Designing a nanobody against an SH3 domain-containing protein

The target is an SH3 domain-containing protein from Enterobacterales: MRKGIVIHDYVSAYPNPIKLQAGDIVSISHSDIEYPYWIWTTNSLNVSGWVPQQILDLIYPDNAICKEDYTAHELTVKAGEYLYLDRVLNGWYWAYKDSGEAGWMPQEYIDSKMP

The starting nanobody, numbered sequentially like the target rather than by an antibody scheme: QVQLQESGGGLVQAGGSLRLSCAASGSISSFFLVGWYRQAPGKEREFVAGIYGGGNTNYADSVKGRFTISRDNAKNTVYLQMNSLKPEDTAVYYCAVRKHPSLGVRFGDVSAMDYWGQGTQVTVSS

In silico complex, binder last:
Amino acid sequence: MRKGIVIHDYVSAYPNPIKLQAGDIVSISHSDIEYPYWIWTTNSLNVSGWVPQQILDLIYPDNAICKEDYTAHELTVKAGEYLYLDRVLNGWYWAYKDSGEAGWMPQEYIDSKMP
Amino acid sequence: QVQLQESGGGLVQAGGSLRLSCAASGSISSFFLVGWYRQAPGKEREFVAGIYGGGNTNYADSVKGRFTISRDNAKNTVYLQMNSLKPEDTAVYYCAVRKHPSLGVRFGDVSAMDYWGQGTQVTVSS
Repeated sequence: MRKGIVIHDYVSAYPNPIKLQAGDIVSISHSDIEYPYWIWTTNSLNVSGWVPQQILDLIYPDNAICKEDYTAHELTVKAGEYLYLDRVLNGWYWAYKDSGEAGWMPQEYIDSKMP
Repeated sequence: QVQLQESGGGLVQAGGSLRLSCAASGSISSFFLVGWYRQAPGKEREFVAGIYGGGNTNYADSVKGRFTISRDNAKNTVYLQMNSLKPEDTAVYYCAVRKHPSLGVRFGDVSAMDYWGQGTQVTVSS
């Protein structure tokens, strides 16, 4: 797993992130062009959040089946902190702190060429 | 802390035009979204137009084709050109900023915005 360094502070403003399990049937919407390939999704507990299109099998007109476990949990970090980078989806890293806490981070807030 | 100051409001006849300005204390190209919202008397504050850090724009259906949002990064200013004004456009217009992206908010919503200006009154007479 590659390391990156946080170059901007980021504070998660999302205290109840959407959580999905593989096989979940969810409601979807397609209303925001600034988040291409993210789908505004609502789970059976009526919690909503952005979900990568890559992990959804869309069912016309307004539903989808989730293909893998997912959370929209975001990390809270400070500039200078190191993260372990797992995958990139649609401009966001799925990353780990030294503590083992995992979450999403905007790609532009991390310099992945250092160390 | 971002500080926002709106200007350019006033009284105009129906069919007329106004240009609103929003001056920001920080670099506007670094914000995720700069938006215009409006609140008519007795109504909830609603989205009017937004410009993203990358330059893409979005508009409420009620203003599409009549209003244009733009920015001047050198002046840290966002503009709202309002043409073909109608009496129903009468409201206090607010500039607002979302500083960072998030996977938990739907942009355009009032609750998605971090900082607000004081507002400028627009009155359209019939």

All structures and effects on binding described here are computed predictions, not measurements.

Trial 1. What's the verdict on L103G in the binder's CDR3? Prediction: unfavourable, with much weaker binding. In the reference, the best design so far, L103 nestles among target W38, W50, W92 and W104, and its backbone hydrogen bonds to target W50 and E74. With glycine, no reliable bound arrangement emerges, suggesting that leucine anchors the loop in this tryptophan pocket. L103 stays.

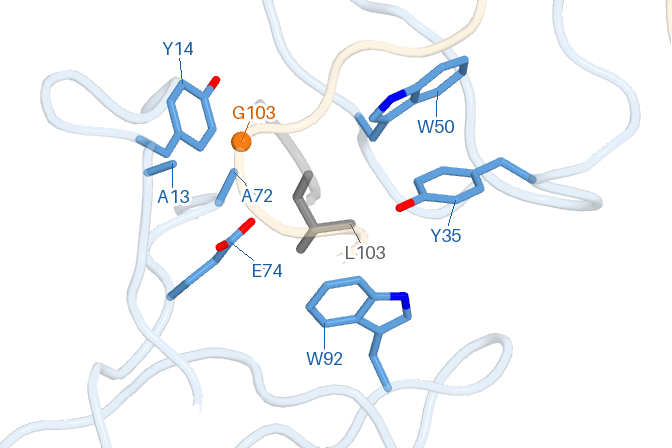
L103G laid onto the earlier design's pose near target W50, E74 and W92, with the old side chain gray, the new one orange and target residues blue. These views use one predicted model apiece and draw its polar contacts as dashes; the text counts only contacts that most of the models share.

Trial 2. Gain, loss or no change from H100Q in CDR3? Prediction: gain. Histidine rests against target Y10 and Y109 and hydrogen bonds to Y109, while glutamine keeps only Y10. Binder S102 loses hydrogen bonds, but L103 now reaches target A72 and F107 reaches target W50. The loop may settle better, though the contacts do not clearly explain the gain. H100Q joins the reference.

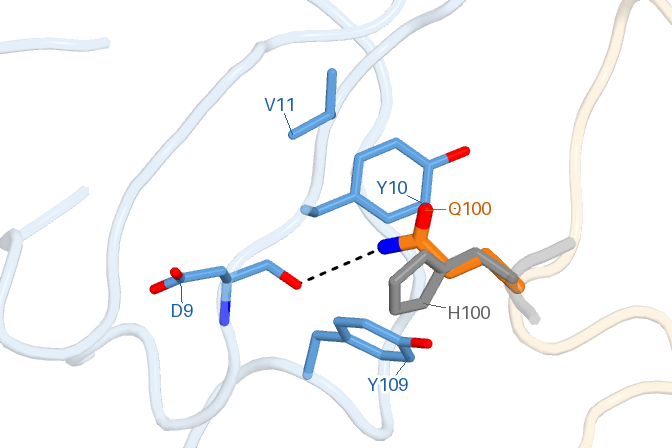
H100Q beside target Y10, V11 and Y109.

Trial 3. What happens to affinity when G104N is introduced into CDR3? Prediction: affinity rises. Glycine only grazes the target. Asparagine lies against target Y14 and P17 and hydrogen bonds to E74 and the backbone of A72, while binder S102 regains its bond to target E74. A small amide probably fills spare room and satisfies nearby polar groups. G104N is carried forward.

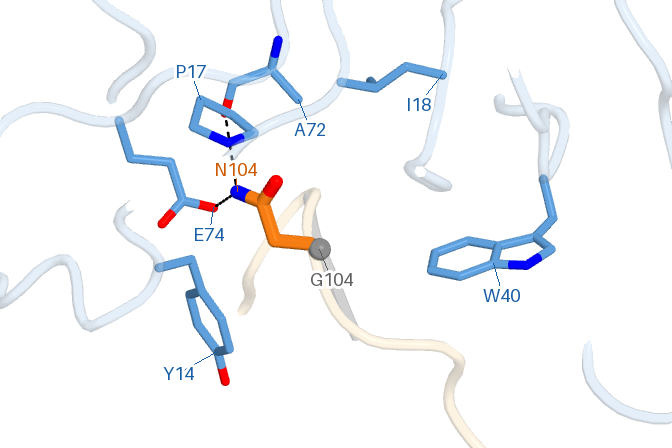
G104N among target Y14, P17, A72 and E74.

Trial 4. What's the verdict on L103Y? Prediction: unfavourable, with far weaker binding. Leucine's fit among the target's tryptophans gives way to a complex that cannot be placed with confidence. Aromatic rings often pair well, but tyrosine is probably too long and rigid for this pocket. The reference keeps leucine.

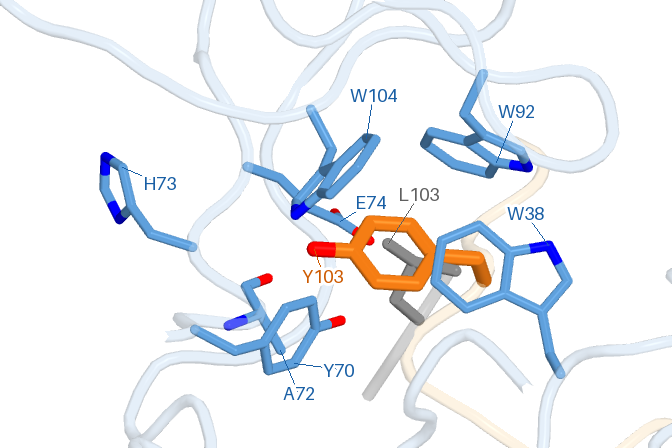
L103Y near target W38, E74, W92 and W104.

Trial 5. Gain, loss or no change from P101G in CDR3? Prediction: a large loss. Proline's ring sits against target W92, P106 and Y109. Glycine keeps the backbone hydrogen bond to target Y10 but none of that packing, and new contacts from binder S102 do not compensate. Proline probably supplies both nonpolar surface and loop stiffness, and it stays.

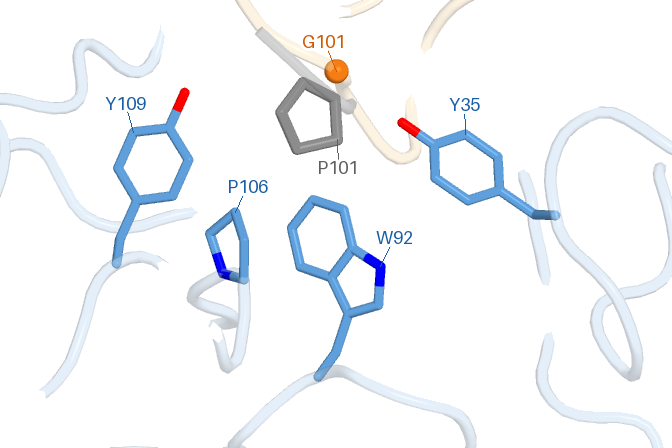
P101G beside target W92, P106 and Y109.

Trial 6. What happens to affinity with L103K? Prediction: affinity falls. Lysine keeps leucine's tryptophan contacts and backbone bonds and extends to target A72 and E74, while binder P101 loses target Y109. Its flexible carbon chain can apparently enter the pocket, but burying a charge is likely costly. The change is dropped.

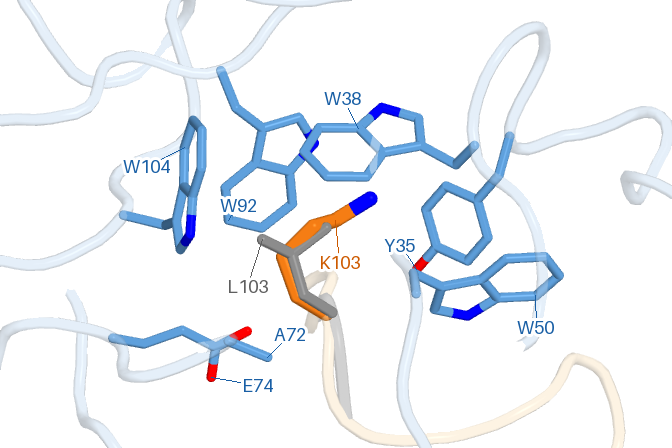
L103K among target W38, W50, E74, W92 and W104.

Trial 7. What's the verdict on N104K? Prediction: unfavourable, with weaker binding. Lysine forms a salt bridge with target E74 and hydrogen bonds to S12 and the Y14 backbone. However, asparagine's bond to the target A72 backbone disappears, as does binder P101's contact with target Y109. The short amide seems to fit better than a long, charged chain, and N104 remains.

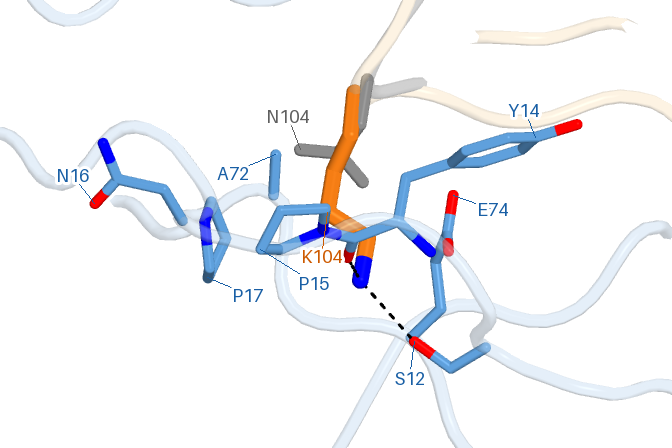
N104K near target S12, Y14, A72 and E74.

Trial 8. Gain, loss or no change from G54S in CDR2 together with R106Y in CDR3? Prediction: gain. Serine adds a hydrogen bond to target E34, where glycine had no lasting contact. Tyrosine gives up arginine's bond to target S29 but extends its packing from W40 to H30 and W50, a surface plausibly suited to a ring. Binder F32 and Y52 also gain contacts with target E34 and D32, respectively. Either change could be responsible, and both enter the reference.

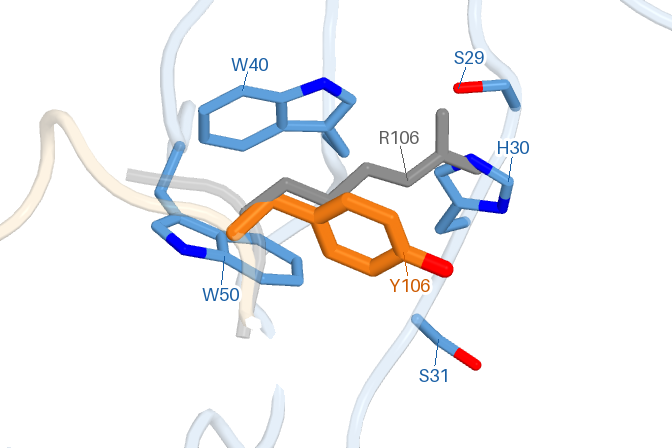
R106Y beside target S29, H30, W40 and W50.

Trial 9. What happens to affinity when Y52K in CDR2 is combined with L103R? Prediction: affinity falls sharply. In the reference, Y52 hydrogen bonds to target D32 and leans on D32 and E34, while L103 fills the pocket. The variant has no dependable pose. A bulky charge among tryptophans is a plausible cause, but losing Y52 may matter too. Neither change is kept.

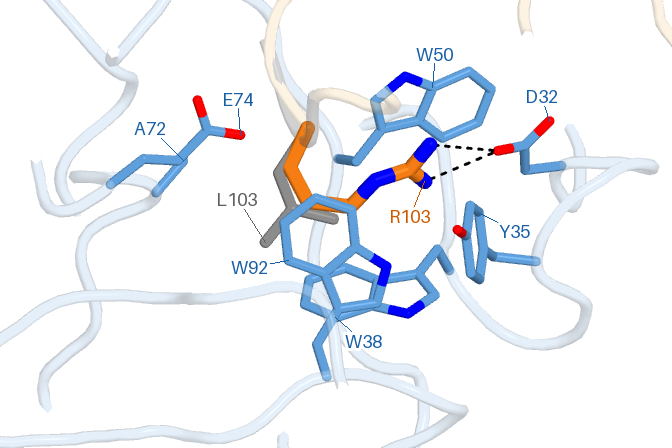
L103R near target W38, W50, E74 and W92.

Trial 10. What's the verdict on S54D? Prediction: unfavourable, with much weaker binding. Serine donates a hydrogen bond to target E34, whereas aspartate makes no stable contact. Binder F32 and Y52 also lose packing on target E34 and D32. Repulsion from this acidic loop is the likely reason, and S54 stays.

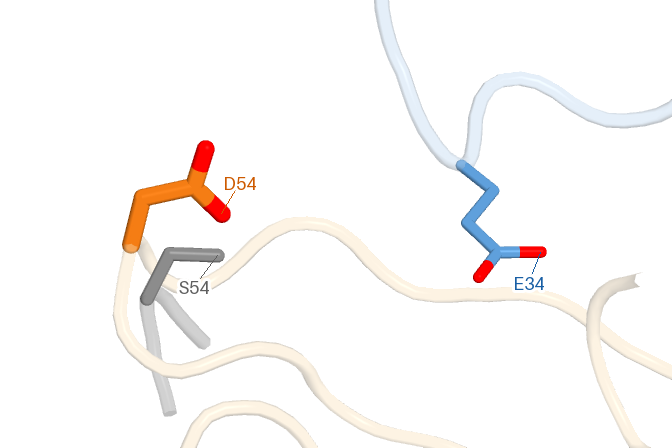
S54D near target E34.

Trial 11. Gain, loss or no change from T57S with N58D in CDR2? Prediction: loss. T57 only brushes target I33, while N58 hydrogen bonds to target D32; neither replacement holds a contact. Trading a donor for a negative charge near D32 looks the likelier cause, although the changes are not tested separately. Both are discarded.

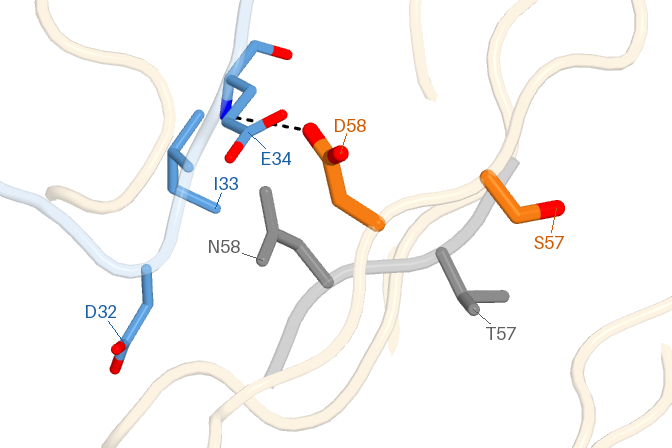
T57S and N58D near target D32, I33 and E34.

Trial 12. What happens to affinity with P101V plus Y106F? Prediction: affinity falls. Valine keeps proline's backbone bond and its contacts with target W92 and P106, but swaps Y109 for Y35. Phenylalanine meets target H30, W40 and W50 just as tyrosine does. Losing proline's shape and rigidity may explain the fall, though the missing tyrosine hydroxyl could contribute. The reference stands.

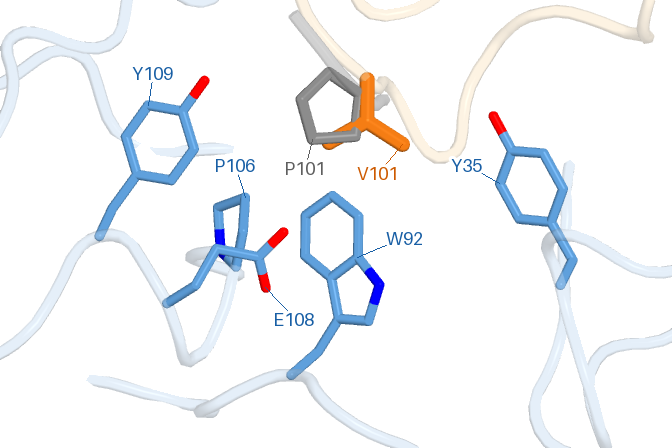
P101V among target Y35, W92, P106 and Y109.

Trial 13. What's the verdict on K99L in CDR3? Prediction: neutral, with binding about the same. Lysine and leucine each scarcely reach target Y109, so charge here probably matters little to the interface. K99 is retained.

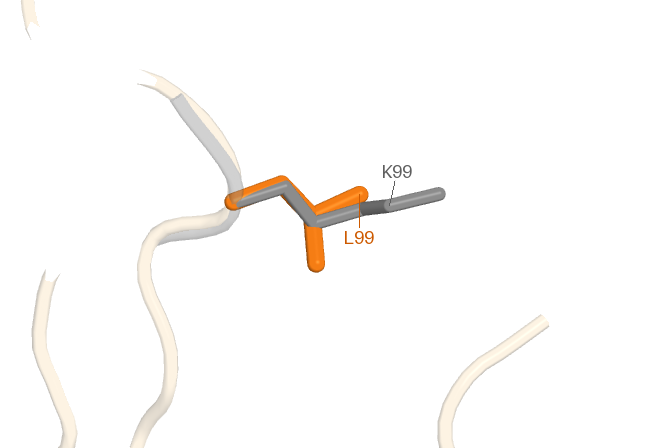
K99L, with no target residue close enough to be drawn.

Trial 14. Gain, loss or no change from R98F and Y106T, both in CDR3? Prediction: a large loss. Phenylalanine only skims target Y14, to which arginine hydrogen bonds. Threonine keeps target W40 but loses tyrosine's contacts with H30 and W50. The missing bond and the smaller packing surface may both contribute, and neither change goes forward.

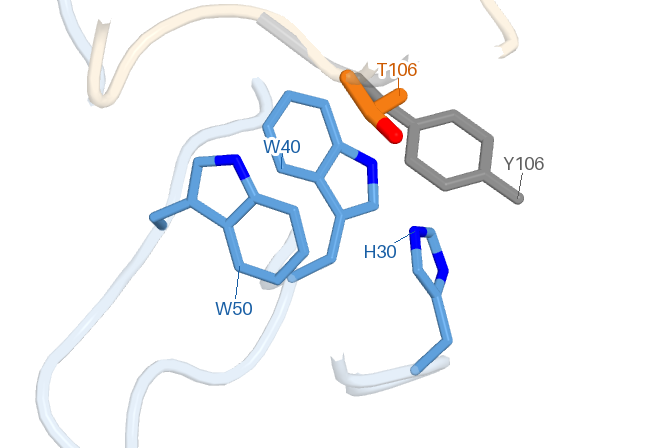
Y106T beside target H30, W40 and W50.

Trial 15. What happens to affinity with V105F in CDR3? Prediction: affinity holds roughly steady. Phenylalanine preserves the backbone hydrogen bond to target W50 but loses valine's contact with Y14, and binder F107 slips off target D32. The backbone may count for more than the side chain here. V105 stays.

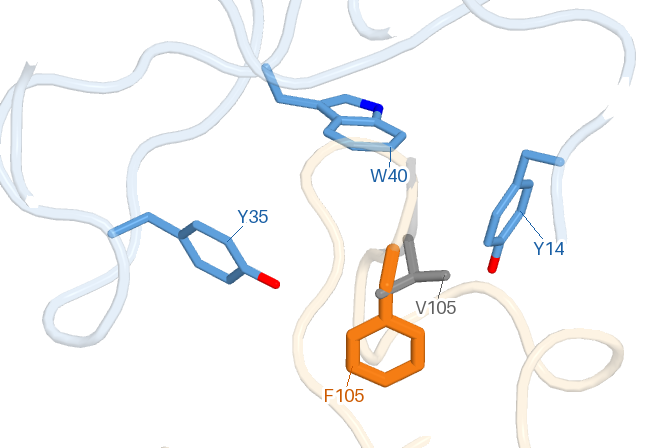
V105F near target Y14, Y35 and W40.

Trial 16. What's the verdict on V105I? Prediction: neutral, with binding essentially unchanged. Like valine, isoleucine touches target Y14 and bonds to W50 through its backbone. The extra carbon seems to add nothing, so the reference keeps valine.

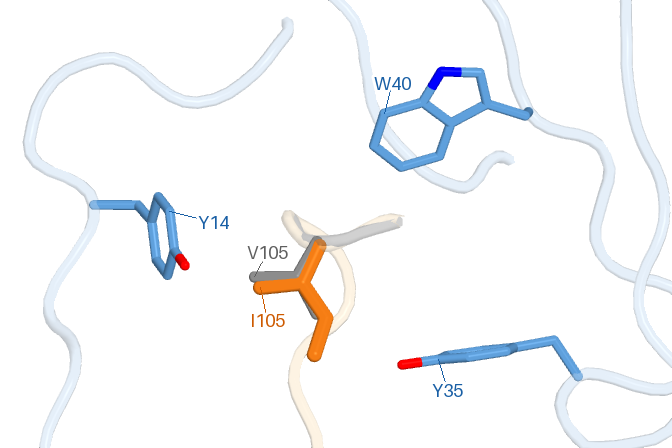
V105I near target Y14, Y35 and W40.

Trial 17. Gain, loss or no change from N104I? Prediction: a large loss. Isoleucine lies against target A13, P17 and E74, but cannot make asparagine's hydrogen bonds to E74 and the A72 backbone. Binder F32 and Y52 also lose contacts with the target's acidic loop. This site appears to need well-placed polar groups, and N104 is kept.

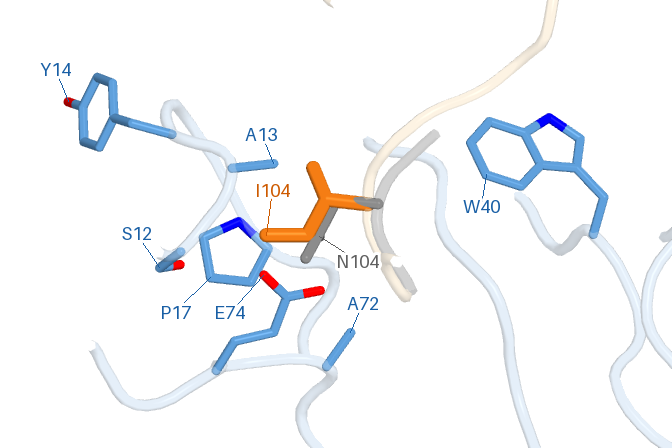
N104I among target A13, P17, A72 and E74.

Trial 18. What happens to affinity with N56D in CDR2? Prediction: affinity falls. Aspartate still touches target I33, but replaces asparagine's hydrogen bond to E34 with a negative charge close to that glutamate. Binder N58 also loses its bond to target D32. Repulsion probably loosens this region, and N56 stays.

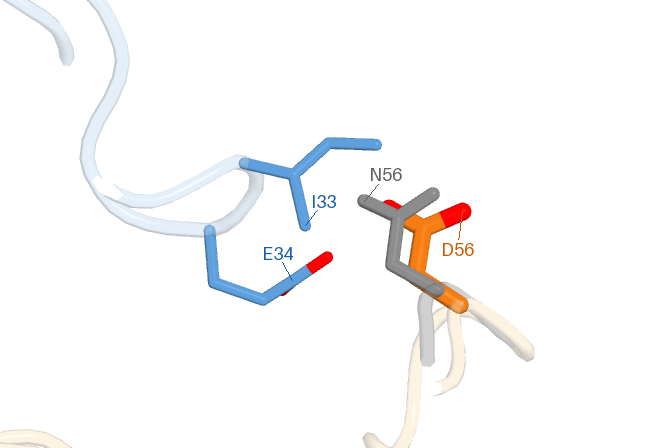
N56D beside target I33 and E34.

The best design overall comes from trial 8 and carries G54S, H100Q, G104N and R106Y. It has a confidently modelled interface and is predicted to bind far better than the start.

Its sequence is: QVQLQESGGGLVQAGGSLRLSCAASGSISSFFLVGWYRQAPGKEREFVAGIYGSGNTNYADSVKGRFTISRDNAKNTVYLQMNSLKPEDTAVYYCAVRKQPSLNVYFGDVSAMDYWGQGTQVTVSS

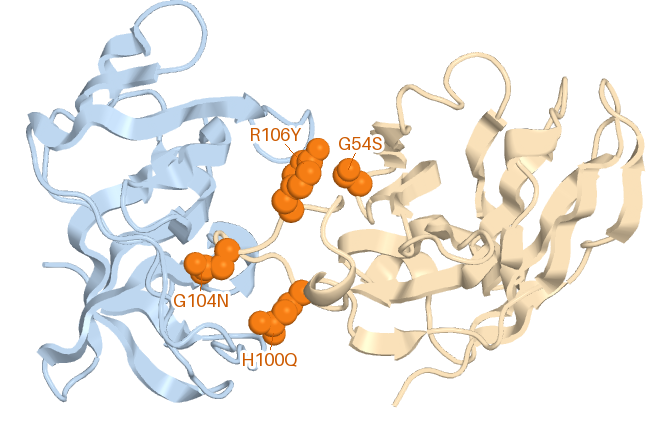
The whole final complex, with the target pale blue, the binder pale orange and side chains that differ from the start as orange spheres.

Against this target, the predictions favour a CDR3 anchored by leucine at binder position 103, in the pocket of target W38, W50, W92 and W104. Around it, they favour glutamine over histidine at 100, proline at 101 against target W92, P106 and Y109, and asparagine at 104 bonding to target A72 and E74. An aromatic ring at binder 106 seems to suit target H30, W40 and W50, though it is never tested alone. Binder positions 99 and 105 tolerate the nonpolar replacements tried.

Facing target D32 and E34, the predictions favour neutral hydrogen bond donors in CDR2: binder Y52, S54, N56 and N58. They argue against negative charge there, against removing, enlarging or charging the side chain at 103, against glycine at 101, and against a long charged or purely nonpolar side chain at 104.